# Reading the interface of a minibinder against Allophycocyanin-B

The target, Allophycocyanin-B: MRDVLSGVSNMSVISQVLLKADDELRYPTTGELQTISDFFQTGEQRLRIATTLAENEKRIVEQASKQLWQKRPDFISPGGNAYGQKQRALCLRDYGWYMRLITYGILAGDKDPIERTGIIGVREMYNSLGVPMTGMAEAMRCLKDASLALLSTEDAEVAAPYFDYIIQEMS

The starting minibinder, 84 residues long: SKRKKKEKIIKKLEKKVKKKDKSDDGDFDEEFKVILEILSEDSSMEDVIAIYRFLKRIVDESKNPKEKIIARFLLKKLKDYLPI

Backbone model:
Amino acid sequence: MRDVLSGVSNMSVISQVLLKADDELRYPTTGELQTISDFFQTGEQRLRIATTLAENEKRIVEQASKQLWQKRPDFISPGGNAYGQKQRALCLRDYGWYMRLITYGILAGDKDPIERTGIIGVREMYNSLGVPMTGMAEAMRCLKDASLALLSTEDAEVAAPYFDYIIQEMS
Amino acid sequence: SKRKKKEKIIKKLEKKVKKKDKSDDGDFDEEFKVILEILSEDSSMEDVIAIYRFLKRIVDESKNPKEKIIARFLLKKLKDYLPI
Repeated sequence: MRDVLSGVSNMSVISQVLLKADDELRYPTTGELQTISDFFQTGEQRLRIATTLAENEKRIVEQASKQLWQKRPDFISPGGNAYGQKQRALCLRDYGWYMRLITYGILAGDKDPIERTGIIGVREMYNSLGVPMTGMAEAMRCLKDASLALLSTEDAEVAAPYFDYIIQEMS
Repeated sequence: SKRKKKEKIIKKLEKKVKKKDKSDDGDFDEEFKVILEILSEDSSMEDVIAIYRFLKRIVDESKNPKEKIIARFLLKKLKDYLPI
């Protein structure tokens, strides 16, 4: 069954097949096993994407922050939440955290590794502490754009839904 | 390493919150002091999240008014460790 959030499964293909088969007290069908086989065949692509993003994390995060500041100069102006060296360093810290979670999701082929680290709880934390969610969504769009620029069209299409999931959770 | 030490401390805080009965009159003075030390160093996003969960649970569930006041104060300061 497809996730309500288009383009990203909420659990691994393997878990989906096994849970459905166990709910019906049966072994997986041949078609279900083919689905698992197809997932394995994308493994090299998912490894390539995750490796590219991880190896270029610093470059990506720096580019994303530059783009964010150009779009939202109010964030880095006096009175802005990212004003000053400390707050900008915290932005880079948080970008690194999101990049790591995104690579986990891409490797797993599902959003559970992203959710498991508490992305829903982070959203609750931001709301409770008065962090502007529209600002976080824009920050994640900048991260997506900087990341996908390093990927082929084919790889970018595979990676994009994992960024879009986080953007949707911040919107 | 410093990261490993911080992770051990954060896990202790989480365990203490989980062990407390809702009627427990717990004393978190040492835990609050440790939180300030962690935040005074280079904190990770994981540190901030774990500290948020600990403080929020005290605010929501503690029956000790002094603990709740301190936890609310520390939650207010925690915003300084989030960038946007």

The site is mostly helical. One stretch of the target presents L90, C91 and W97 among the charged R93, D94 and R100, while another offers the largely hydrophobic V122, M125, Y126 and L129. The binder meets them with helix 3, the end of helix 4 and a short tail, residues 82 to 84, that reaches target F75 and M136.

All structures and changes in binding described here are computed predictions, with no measurement to confirm them. Each candidate is made from, and compared with, the parent sequence, meaning the best design up to that point.

## The start of helix 3 and the tail

The first candidate is M45Q/L82F. Binder M45, in helix 3, lies against target D94, W97, V122 and Y126. Binder L82 rests on target M125 and Y126, and its backbone hydrogen-bonds to target Q87. The pair ranks far worse. The model cannot place this binder reliably, so there are no new contacts to read. Added polarity at 45, a bulky ring at 82, or both could be responsible.

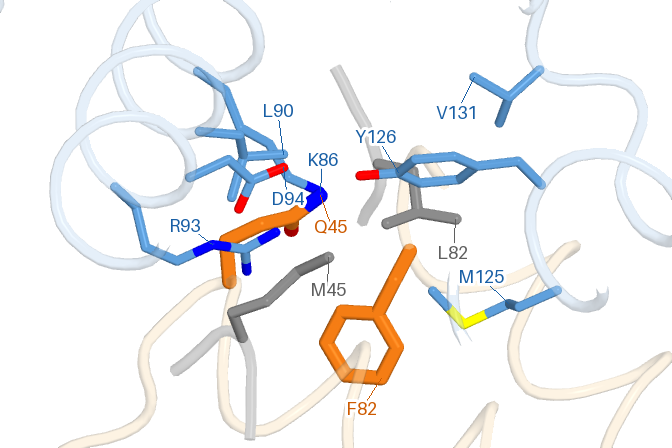
M45Q/L82F laid onto the parent's pose near target D94, M125 and Y126, with old side chains gray, new ones orange and target residues blue. Only one of the repeated predictions is pictured each time, with dashes for its possible hydrogen bonds; only those that persist from model to model count as bonds in the text.

M45T/L82Y replaces the same methionine beside target W97 and the same leucine beside target M125. It is far inferior by the score, and its position on the target is also uncertain. Both candidates put an aromatic ring at 82, which suggests limited room there, although neither separates that effect from the loss of methionine.

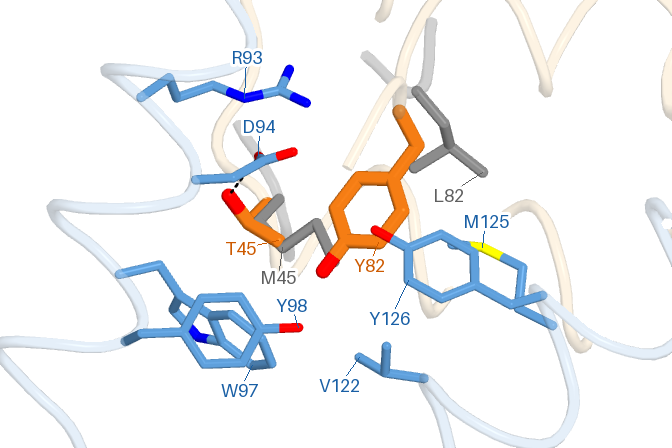
M45T/L82Y with target D94, W97, M125 and Y126.

S44N changes a loop residue just before helix 3, where serine only grazes target R93. The substitution is predicted to impair binding. Asparagine is just as marginal a partner for R93, and farther along, binder Y52 loses its contact with target L129. The local contacts do not explain the decline.

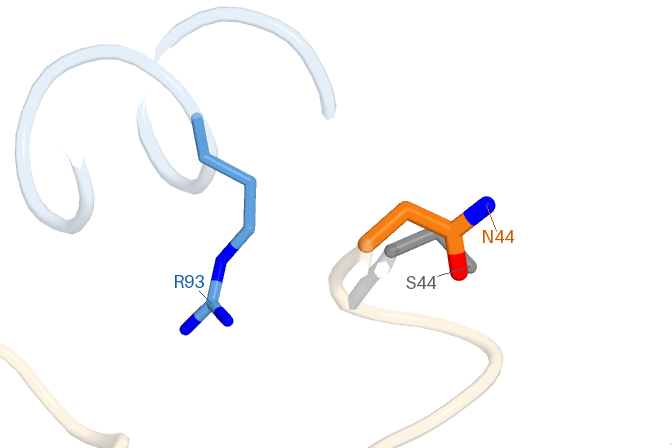
S44N beside target R93.

In L75H/P83I, the outgoing leucine of helix 4 brushes target L129. The proline sits against target L90, C91 and D94 and shares a main-chain hydrogen bond with target A82. This candidate ranks about level with the parent sequence, which is kept. H75 settles against target L129, while I83 contacts target N81, A82, Q87, L90 and C91 and bonds through its backbone to target N81 and D94. However, binder M45 leaves target V122 and Y126, and binder V48 leaves target M125, so gains at the tail may be offset along helix 3.

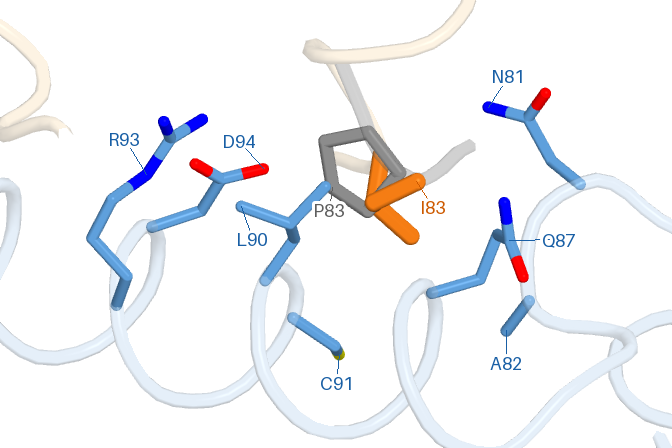
P83I among target N81, A82, Q87, L90, C91 and D94.

M45T/L82T puts threonine in place of two hydrophobic residues that both touch target Y126. Predicted binding is essentially unchanged. T45 hydrogen-bonds to target D94 and still meets W97, while T82 touches target V131 and makes a backbone bond to target N81. Methionine is therefore dispensable in this setting. Since this candidate differs from M45T/L82Y only at 82, threonine evidently suits that position much better than tyrosine, perhaps because it is smaller.

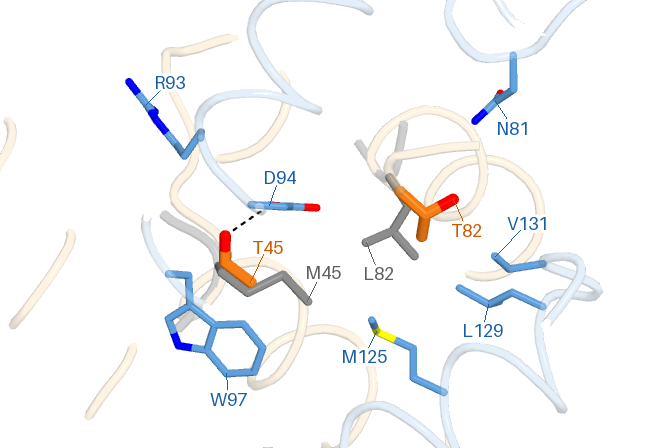
M45T/L82T with target N81, D94, W97 and V131.

## Helix 4 and the margins of the site

L78Y/D80E alters two lightly engaged residues of helix 4: L78 skims target L129, and D80 skims target K86, Q87 and L90. The candidate is neither superior nor inferior by the score. Y78 lies across target M125 and L129, the E80 backbone bonds to target Q87, and binder R53 gains a salt bridge to target E124. Meanwhile, binder M45 and I49 both lose target V122. The interface seems to trade contacts without a net benefit.

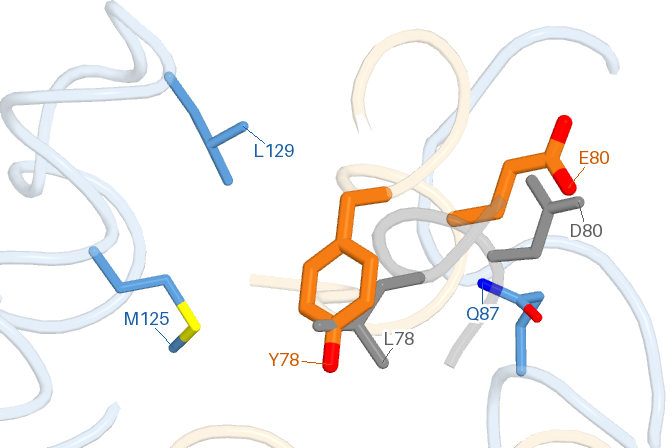
L78Y/D80E with target Q87, M125 and L129.

S44A/L78Y pairs the same tyrosine with a change in the loop, replacing residues that lightly touch target R93 and L129, respectively. It ranks worse. Y78 again covers target M125 and L129, and helix 3 loses the same contacts as before, but A44 has no lasting partner. The loss of serine is a plausible cause, given S44N, though this pair does not isolate it.

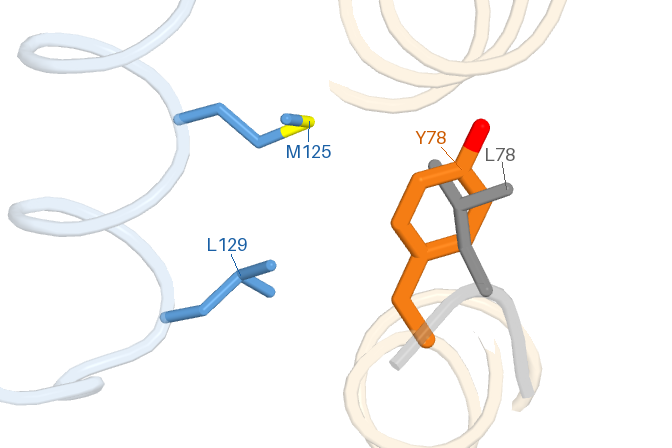
L78Y beside target M125 and L129.

R53N/I84Q removes a helix 3 arginine that just reaches target G121, along with the terminal isoleucine, which nestles against target F75 and M136 and bonds through its backbone to target N81. The ranking is about the same. N53 makes no steady contact, and Q84 instead lies against target N81, with a backbone bond to target Q87. These polar partners may make up for the lost hydrophobic packing.

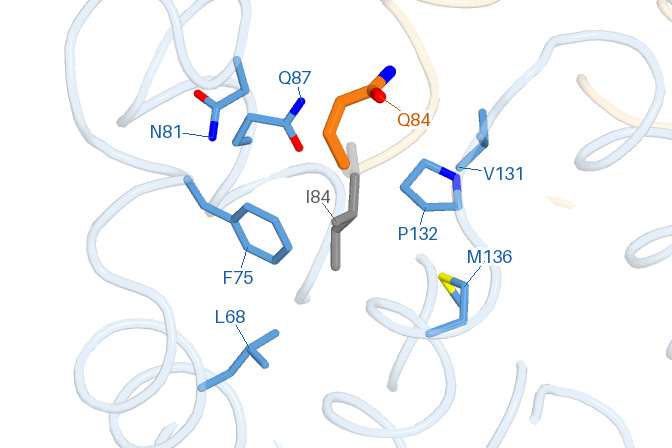
I84Q with target F75, N81, Q87 and M136.

S44Y/L82I changes the serine at the edge of target R93 and the leucine on target M125 and Y126. By the model, it is about as likely to bind as the parent sequence. Y44 still hardly meets the arginine, while I82 keeps both hydrophobic partners and adds target V131. Isoleucine appears a reasonable stand-in for leucine. Serine at 44 is not strictly required either, although one substitution could be masking the other.

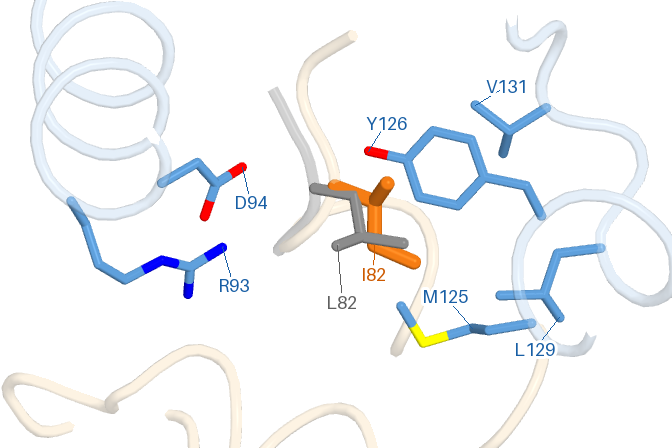
L82I beside target M125, Y126 and V131.

D80E/I84G lengthens the acidic residue near target K86, Q87 and L90 and deletes the side chain that meets target F75 and M136. Predicted binding holds roughly steady. E80 remains peripheral, and G84 keeps the backbone bond to target N81. Together with the glutamine result, this suggests that the isoleucine side chain contributes little.

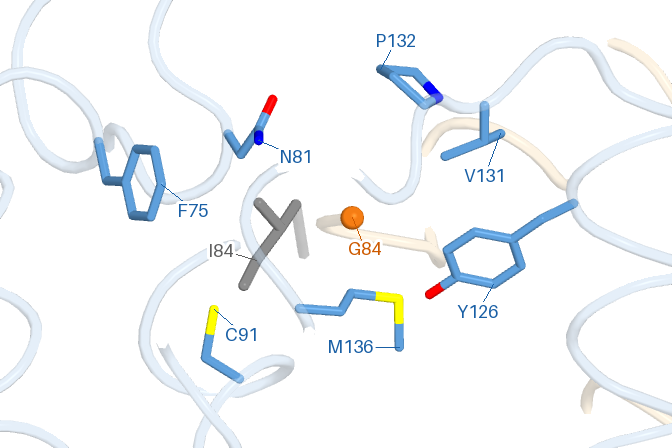
I84G with target F75, N81 and M136.

## Around target M125 and L90

Y52L/P83S replaces the helix 3 tyrosine that covers target M125, S128 and L129, and the proline on target L90, C91 and D94. The candidate is far less likely to bind, by the model, and no dependable arrangement of the complex emerges. Serine lacks the nonpolar surface shared by proline and the tolerated isoleucine, which may matter at 83, but the change at 52 could also contribute.

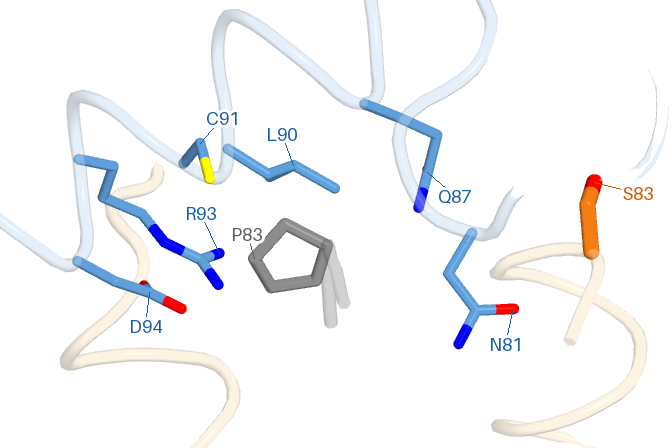
P83S laid onto the parent's pose near target L90, C91 and D94.

Y52L/L78E exchanges that same tyrosine and puts a charge where leucine grazes target L129. It is inferior by the score. Its placement is too uncertain to interpret. A carboxylate near target M125 and L129 might pay a price for shedding water, though Y52L, common to both losing pairs, is also suspect.

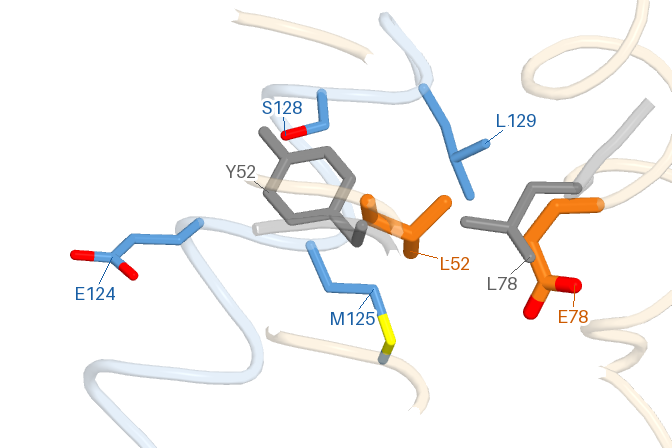
Y52L/L78E with target E124, M125, S128 and L129.

L82Y comes alone, changing only the leucine that rests on target M125 and Y126. It is predicted to impair binding, and the model again settles on no trustworthy pose. This isolates tyrosine as unfavorable at 82. With leucine, isoleucine and threonine tolerated, and phenylalanine present in another losing candidate, a likely explanation is that the position lacks room for a ring.

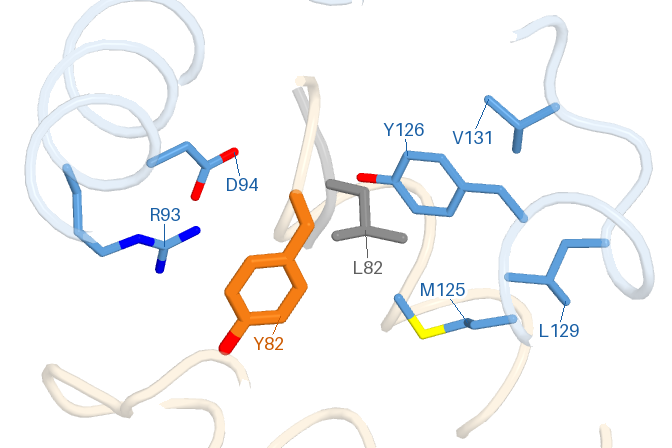
L82Y near target M125, Y126, L129 and V131.

## The faces toward target R93 and S128

Y81N acts at the end of helix 4, where the binder's tyrosine leans on target K86 and its backbone bonds to target R93. The candidate ranks better and becomes the parent sequence. Binder N81 keeps the backbone bond, adds a side-chain hydrogen bond to R93 and touches target L90. An amide oxygen is a good acceptor for arginine, which may explain the gain. Wider shifts could also count: binder R53 pairs with target E124 and binder K79 reaches target V131, although binder M45 loses target V122 and Y126.

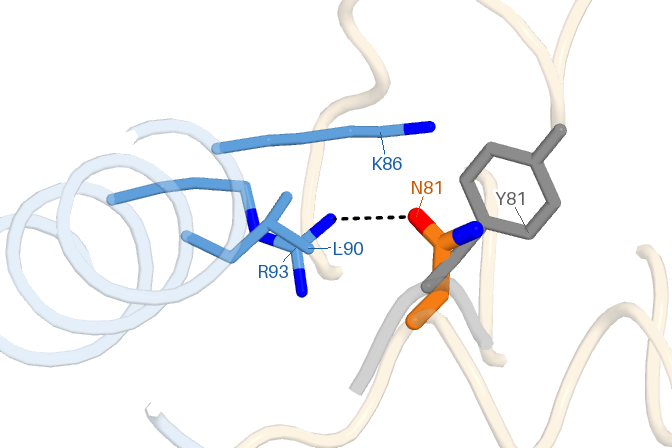
Y81N with target K86, L90 and R93.

Y52A/L75Q is made on this new parent, in which Y52 lies against target E124, M125 and S128 and hydrogen-bonds to S128, while L75 rests on target L129. The pair is far superior by the score, and both substitutions are carried forward. A52 retains only target M125, and Q75 stays on target L129. Binder K56 now meets target S128, and binder L78 engages target L129.

Alanine is small and favors helices, so it may let neighboring residues settle closer in a way that the larger leucine would not. Glutamine may suit a partly exposed edge. Neither is tested alone, so the credit belongs to the pair.

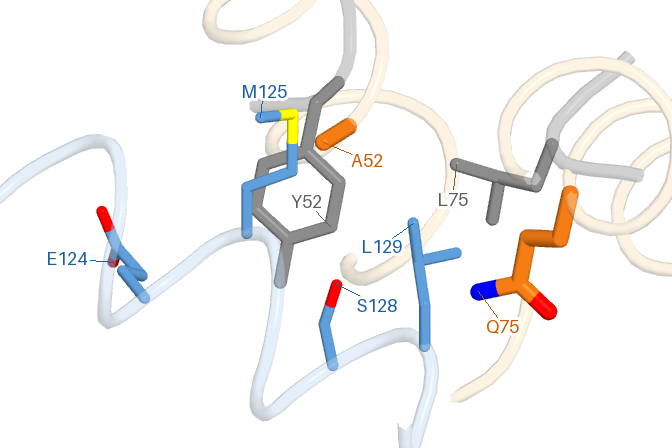
Y52A/L75Q with target E124, M125, S128 and L129.

## The terminal pocket and the outer surface

V48L/I84F enlarges two hydrophobic residues. In the parent sequence, V48 touches target M125, and I84 touches target F75, G135 and M136. The pair is predicted to improve binding and joins the parent sequence. L48 stays on target M125, whereas F84 keeps the isoleucine's partners and extends to target W69, A82, C91 and A139. Binder L78 also gains target M125, and binder P83 gains target M136.

The ring plausibly fills a pocket that isoleucine only partly enters, which would fit the indifference to glutamine and glycine earlier. A contribution from L48 cannot be excluded.

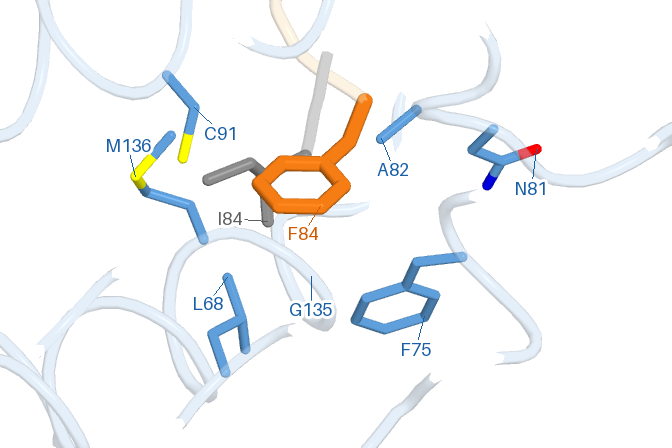
I84F among target F75, A82, C91, G135 and M136.

E67R reverses a charge on helix 4, at a glutamate with no stable target contact. It ranks about the same and is not kept. Arginine finds no steady partner either, so the position probably lies too far from the site to matter.

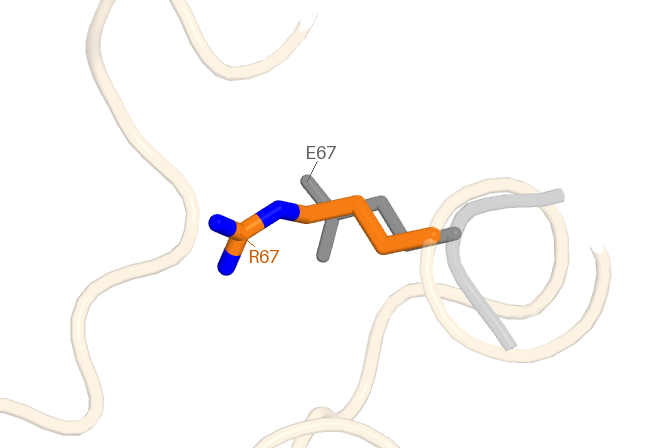
E67R, with no target residue close enough to be drawn.

## The whole interface

The best design carries V48L/Y52A/L75Q/Y81N/I84F. It ranks far better than the starting design, and its interface is predicted with confidence.

Its sequence: SKRKKKEKIIKKLEKKVKKKDKSDDGDFDEEFKVILEILSEDSSMEDLIAIARFLKRIVDESKNPKEKIIARFLQKKLKDNLPF

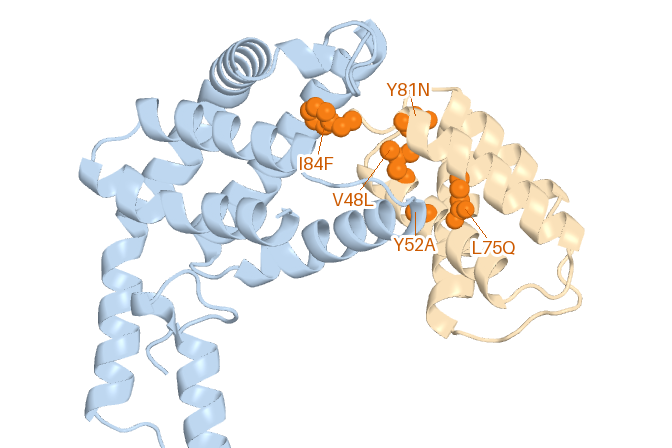
The final complex, with the target pale blue, the binder pale orange and the side chains that differ from the start as orange spheres.

The predictions favor a binder that covers the target's hydrophobic patch around M125 and L129 with aliphatic side chains. Binder L48, I49, A52, L78 and L82 converge on target M125, with binder Q75 and K79 bordering target L129. The largest predicted gain comes from a small residue at 52 together with glutamine at 75. In the tail, the model favors a compact residue at 82, a nonpolar one at 83 against target L90 and C91, and, alongside L48, phenylalanine at 84 in the pocket lined by target W69, F75 and M136.

Polar contacts frame this core. Binder E46 engages target W97 and R100, binder R53 pairs with target E124, and the backbones of binder S43 and N81 hold target R93. Asparagine is preferred to tyrosine at 81, although its side-chain bond is not seen in the final model.

The predictions argue against an aromatic ring at 82 and asparagine at 44. Less certainly, because they appear only in pairs, S44A, M45Q, Y52L, L78E and P83S are also best avoided.